User: A histidine follows two alanines on a strand of my target, the sigma 54 modulation protein / S30EA ribosomal protein from Alphaproteobacteria.

Target: MQIQINTDHNIQGDDRVAEVCEQIVTDALAPISSRLTRVEVHIKDIRGPKGGEDIRATVEARPEGLRPYAAHHDATDIKVALRQAAKKLKQRLDAEFGKLASH

Starting minibinder: SDDDLEDEAYTLVAEYLYDNPPRSREEFDRSRRRLIRRYRRENRDLSEDRFRLFKRFASDIYDMYMRGFEDRLRRQ

Predicted complex (target, then binder):
Amino acid sequence: MQIQINTDHNIQGDDRVAEVCEQIVTDALAPISSRLTRVEVHIKDIRGPKGGEDIRATVEARPEGLRPYAAHHDATDIKVALRQAAKKLKQRLDAEFGKLASH
Amino acid sequence: SDDDLEDEAYTLVAEYLYDNPPRSREEFDRSRRRLIRRYRRENRDLSEDRFRLFKRFASDIYDMYMRGFEDRLRRQ
């Protein structure tokens, strides 16, 4: 499973942020990682006017031989946003893989 | 919900870019127009407000991918 981390240009400490994000995604998707070829993460500073959720995390997964799936989550902290986005994505992928495994 | 619609937009854009990876700004624009046109056709009962919201989500997502593509080209 190849992991690509993309951060907004105004997020400081890109290398350290990328390392933390990679670990979070690896941990969250570990149970299904053998079925994924690529995961792409986008971290964006959105400075939301509603409630101060300043960070959006988006996770895109590319299952082997299948179309990609993606999910997002907004939070005040990068780690929270990414964990929740990855959790939502895994739940979506579990459902899709469950459909395929109905034999 | 609006979050579910936005996640659907992320998924569809990712699918379109996977199927036909664009190599220029013009190809990104063509991909975006094709996706939006198809989405309207496949979702005929969609309210005008929700379709407008989908278009905004899809356009923002295409811009995100396009900027990443252009940044990588500059940093070679």
């Amino acid at each position: 499973m190849q992991i690509q981390i993309n951060t907004d240009h105004n997020i400081q400490g890109d290398d350290r942020v990328a390392e933390v994000c990679e670990q979070i995604v690896t941990d969250a998707l570990a149970p299904i990682s053998s079925r994924l070829t690529r995961v792409e993460v986008h971290i964006k500073d959105i400075r939301g006017p509603k409630g101060g959720e300043d960070i959006r995390a988006t996770v895109e997964a590319r299952p082997e031989g299948l179309r990609p799936y993606a999910a997002h989550h907004d939070a005040t902290d990068i780690k929270v946003a990414l964990r929740q986005a990855a959790k939502k994505l895994k739940q979506r992928l579990d459902a899709e893989f469950g459909k395929l495994a109905s034999h | 919900s609006d979050d579910d619609l936005e996640d659907e937009a992320y998924t569809l854009v990712a699918e379109y870019l996977y199927d036909n990876p664009p190599r220029s700004r013009e190809e990104f624009d063509r991909s975006r127009r094709r996706l939006i046109r198809r989405y309207r056709r496949e979702n005929r009962d969609l309210s005008e407000d929700r379709f407008r919201l989908f278009k905004r989500f899809a356009s923002d997502i295409y811009d995100m991918y396009m900027r990443g593509f252009e940044d990588r080209l500059r940093r070679q």

What does Ala14→Gly do in the binder's first helix?

Expert: It is predicted to weaken binding. All structures and outcomes here are computational estimates, not measurements. Neither design docks convincingly, so contacts offer no explanation, though glycine may destabilize the helix. The parent sequence, meaning the best so far, stays unchanged.

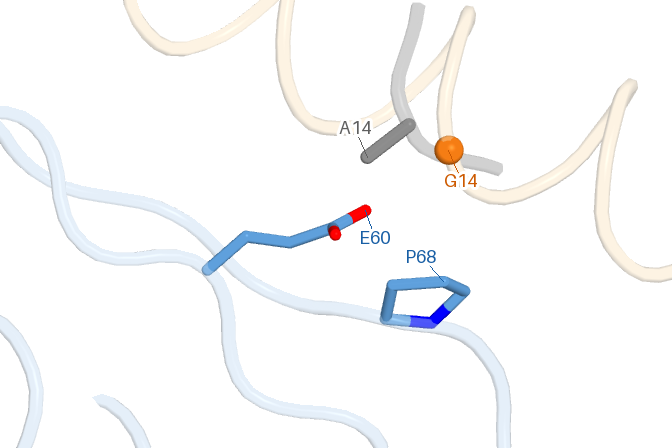
Ala14→Gly, with the old side chain gray, the new residue orange, and target Glu60 and Pro68 blue. Here and below, any dashes link polar atoms that lie close in one sampled model; a bond that most other predictions lack is treated as absent in the text.

User: And Tyr10→Arg, on the same helix?

Expert: Predicted binding weakens, again without a reliable pose to explain why.

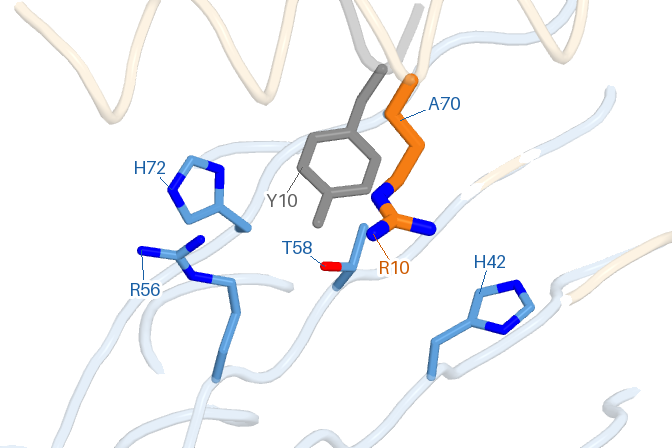
Tyr10→Arg with target His42, Arg56, Thr58, Ala70 and His72.

User: What about Glu6→Asp/Tyr18→Phe/Met64→Phe/Tyr65→Phe?

Expert: This variant is expected to weaken binding. It shortens an acid, removes two hydroxyls and adds a ring across the first and third helices, leaving placement uncertain.

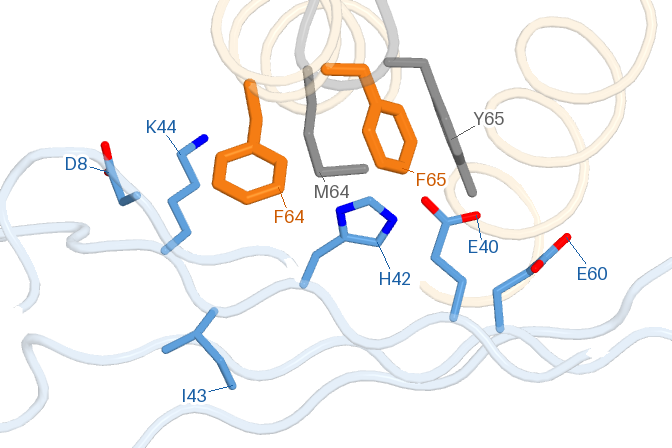
Met64→Phe/Tyr65→Phe with target His42, Lys44 and Glu60.

User: And Glu6→Asp/Glu15→Asp/Tyr18→Gln/Tyr65→Phe?

Expert: Modelled binding weakens here too. Two acids shorten and two tyrosines disappear, but no dependable interface shows which matters.

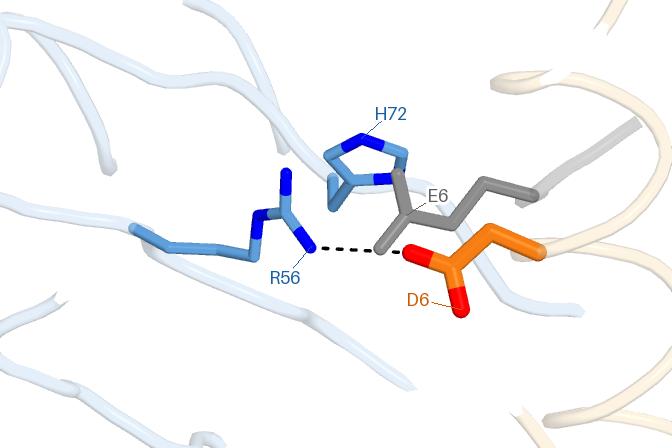
Glu6→Asp with target Arg56 and His72.

User: How does Tyr10→Asn fare?

Expert: It is predicted to strengthen binding greatly. The binder now adopts a defined pose, with Asn10 against Ala70 on a target strand. A small polar side chain may help the first helix settle in this particular sequence. This becomes the parent sequence.

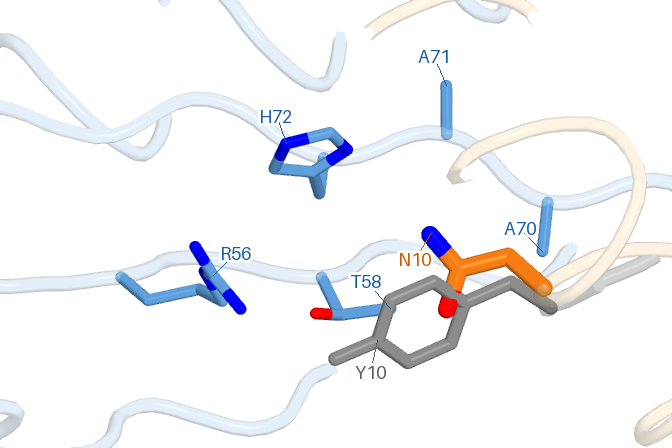
Tyr10→Asn with target Thr58, Ala70 and His72.

User: What about Glu6→Asp/Glu15→Ser/Arg67→Val/Arg72→Trp?

Expert: Predicted binding weakens sharply, and the pose becomes uncertain. In the parent sequence, Glu6 pairs with target Arg56 and hydrogen-bonds to target His72, while Glu15 pairs with target Arg67. Both replaced binder arginines only graze the target, so disrupted salt bridges are the likelier cause.

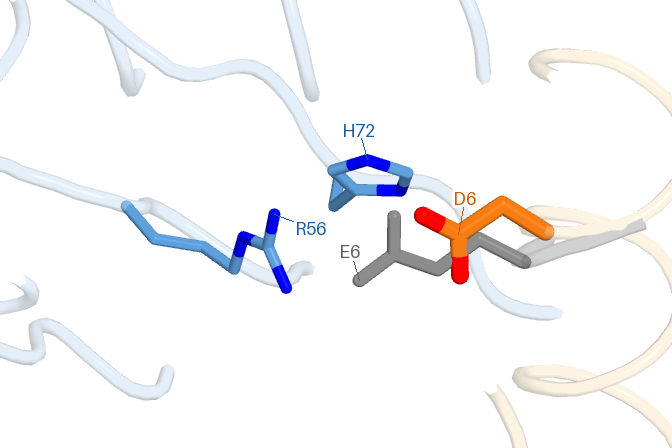
Glu6→Asp with target Arg56 and His72.

User: And Asn10→Thr/Tyr18→Ile/Met64→Asn?

Expert: Together they are expected to weaken binding greatly, leaving no settled pose. Besides Asn10's contact, they put at risk Tyr18's packing against target Arg62 and Pro68, and Met64's against target His42 and Thr58. Shorter side chains may cover these surfaces poorly.

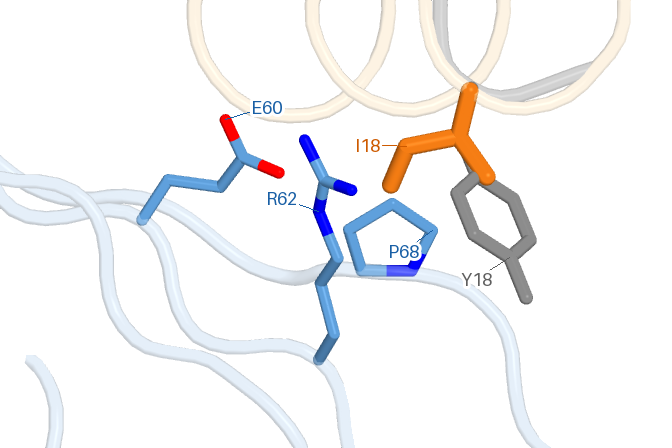
Tyr18→Ile, overlaid on the parent sequence's pose, with target Glu60, Arg62 and Pro68.

User: What happens with Ser1→Asp/Asn10→Tyr/Arg67→Asn?

Expert: Computed binding weakens greatly, and docking is unreliable. Binder Ser1 and Arg67 make little or no contact, so suspicion falls on restoring the starting tyrosine where Asn10 meets target Ala70, though this variant doesn't isolate it.

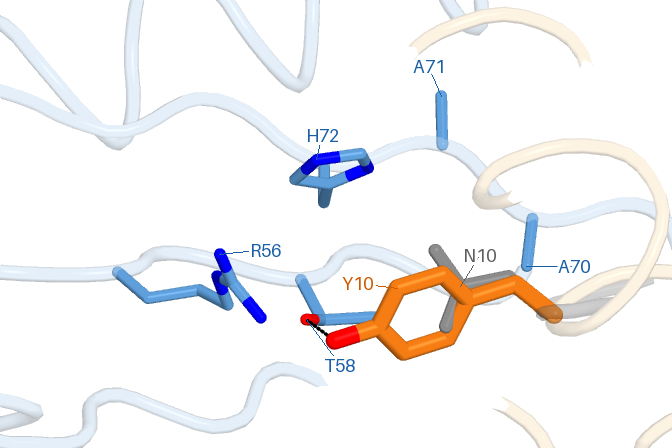
Asn10→Tyr with target Thr58, Ala70 and His72.

User: And Asp3→Thr/Asp7→Glu/Tyr65→Asn?

Expert: The prediction is much weaker binding, without a clear pose. Binder Asp3 is peripheral, but Asp7 forms a salt bridge with target Lys88 and hydrogen-bonds to target His72. Binder Tyr65 rests on target His42 and hydrogen-bonds to target Glu60. Changing either side chain's reach could break these links.

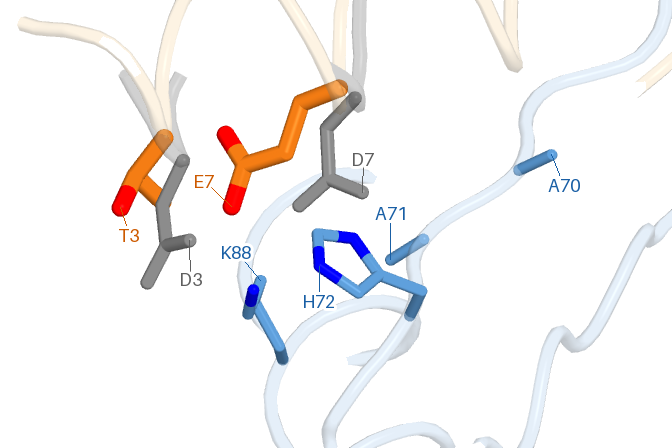
Asp3→Thr/Asp7→Glu, overlaid on the parent sequence's pose, with target Ala71, His72 and Lys88.

User: What about Asn10→Tyr/Glu15→Arg/Asn20→Gln/Gly68→Glu?

Expert: This combination is predicted to strengthen binding and becomes the parent sequence. Tyr10 trades asparagine's contact with target Ala70 for packing against Thr58 and His72, hydrogen-bonding to the threonine. Arg15 gives up the salt bridge and lies near the target's positive Arg67 and Arg92, but hydrogen-bonds to its Tyr69 and Pro68 backbone. Binder Asp19 now pairs with target Arg67.

Glu68 reaches target Asn6 and hydrogen-bonds to target His42, where glycine offers no steady contact, while Gln20 stays unengaged. Binder Thr11 and Met64 lose some packing. No replacement earns sole credit, but tyrosine's value at position 10 seems to depend on the surrounding sequence.

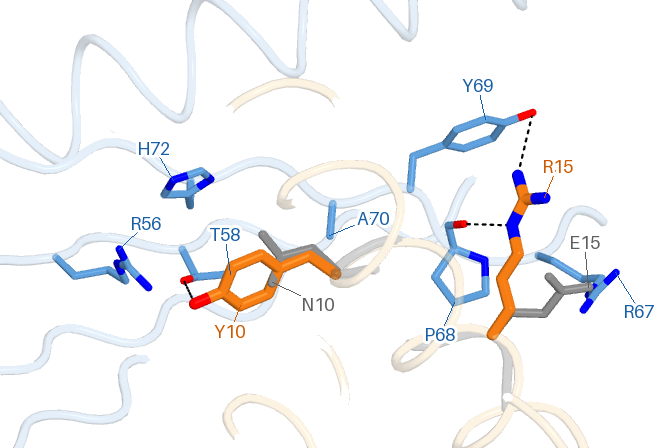
Asn10→Tyr/Glu15→Arg with target Thr58, Arg67, Pro68, Tyr69 and His72.

User: And Thr11→Met/Tyr65→Arg/Arg72→Tyr?

Expert: Modelled binding weakens greatly, despite new salt bridges, including Arg65's with target Glu40 and Glu60. Met11 touches target Tyr69 but lacks threonine's hydrogen bond to the target's Ala70 backbone, and binder Tyr72 makes no lasting contact. Binder Tyr10 and Arg15 also lose hydrogen bonds to target Thr58 and Tyr69, respectively. These losses plausibly outweigh the added charge pairs.

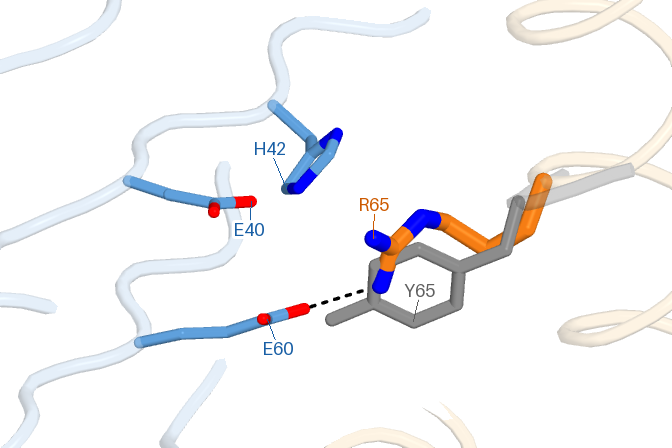
Tyr65→Arg with target Glu40, His42 and Glu60.

User: How about Asp3→Asn/Arg15→Leu/Tyr18→Arg/Glu68→Asp?

Expert: These are predicted to weaken binding substantially. Leucine's side chain cannot supply Arg15's hydrogen bonds, and the shorter Asp68 keeps target His42 but loses target Asn6. Arg18 bonds to the target's Leu66 backbone, yet brings positive charge beside target Arg62. Binder Asp19 loses its salt bridge, while Asn3 remains marginal. Several changes may contribute.

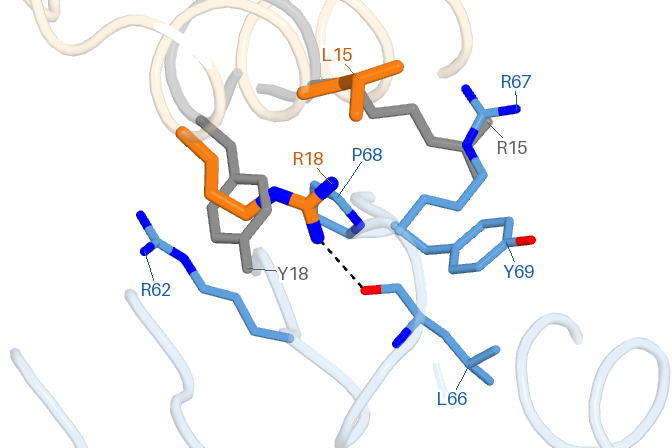
Arg15→Leu/Tyr18→Arg with target Arg62, Leu66, Arg67, Pro68 and Tyr69.

User: What does Asp7→Val do?

Expert: Alone, it greatly weakens predicted binding and leaves no trustworthy pose. Asp7 lies against target Ala71, bonds to the target's His72 backbone and side chain, and pairs with its Lys88. Nonpolar valine cannot reproduce those polar links, suggesting that the carboxylate anchors the helix.

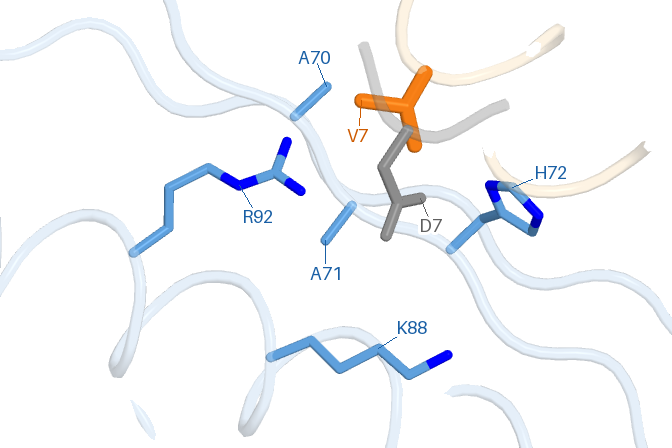
Asp7→Val with target Ala71, His72 and Lys88.

User: And Gln20→Asn/Arg38→Glu/Met66→Tyr/Arg67→Asn?

Expert: Expected binding is essentially unchanged, so the parent sequence stays. None of the new residues engages the target. Replacing binder Arg67 removes a positive charge near target Lys44, without net benefit here.

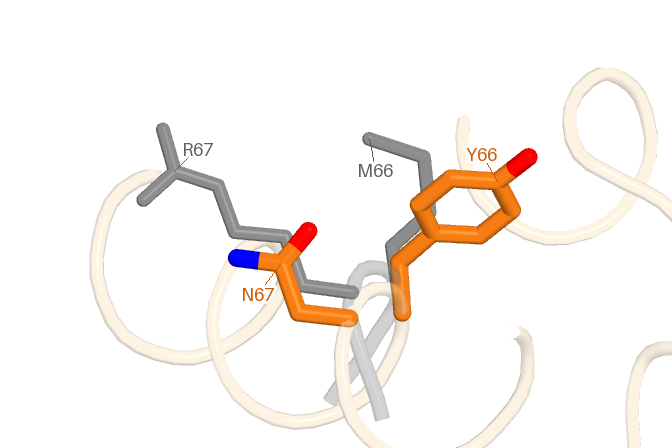
Met66→Tyr/Arg67→Asn, with no target residue near enough to draw.

User: What about Asp3→His/Tyr10→Trp/Ala14→Tyr/Arg15→Tyr?

Expert: Binding is computed to weaken sharply, with no dependable pose. Binder Ala14 fits against target Glu60 and Pro68, where a ring may crowd the interface. The hydrogen bonds from binder Tyr10 and Arg15 are also at stake, so the cause remains unresolved.

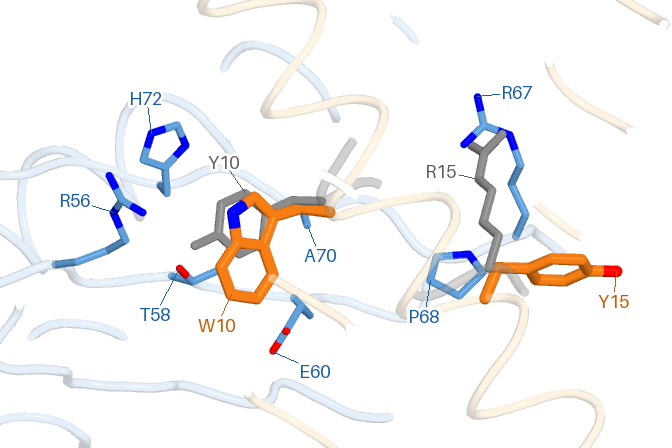
Tyr10→Trp/Arg15→Tyr with target Thr58, Arg67, Pro68 and His72.

User: And Pro22→Ala/Asp60→Gly/Arg67→Asn?

Expert: This variant is predicted to strengthen binding and is carried forward. These loop and third-helix positions form no steady bonds or packing with the target, before or after. Less repulsion from target Lys44 might help, but Arg67→Asn also appears in the preceding neutral variant, so contacts don't explain the gain.

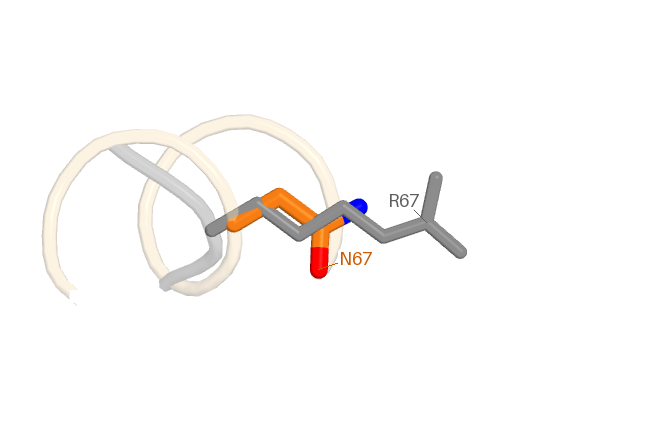
Arg67→Asn, with no target residue within drawing range.

User: Which design is best overall, and what does this target want?

Expert: The best predicted binder is: SDDDLEDEAYTLVARYLYDQPARSREEFDRSRRRLIRRYRRENRDLSEDRFRLFKRFASGIYDMYMNEFEDRLRRQ

It carries Glu15→Arg/Asn20→Gln/Pro22→Ala/Asp60→Gly/Arg67→Asn/Gly68→Glu, with position 10 back to tyrosine. Its interface is confidently modelled, and its expected binding is far stronger than the starting design's.

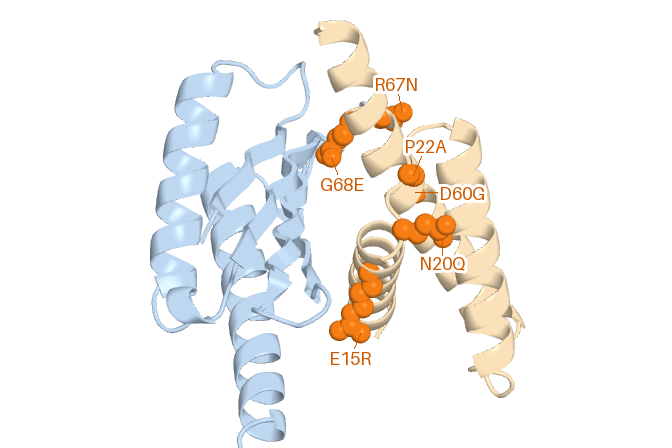
The final complex, with target pale blue, binder pale orange, and side chains differing from the start as orange spheres.

The predictions favor first-helix acids facing target bases: Glu6 with Arg56, Asp19 with Arg67, and especially Asp7 with Lys88 and neighboring His72. Binder Tyr10, Thr11 and Arg15 supply hydrogen bonds, though Tyr10 is favored only alongside other replacements. Small Ala14 and aromatic Tyr18 provide packing around target Pro68. On the third helix, hydrophobic Met64, aromatic Tyr65 and the long acid Glu68 surround target His42.

They most directly disfavor valine at binder position 7. Evidence from combined replacements also cautions against shortening interface acids, crowding position 14, and trading hydrogen bonds for nonpolar bulk or extra salt bridges.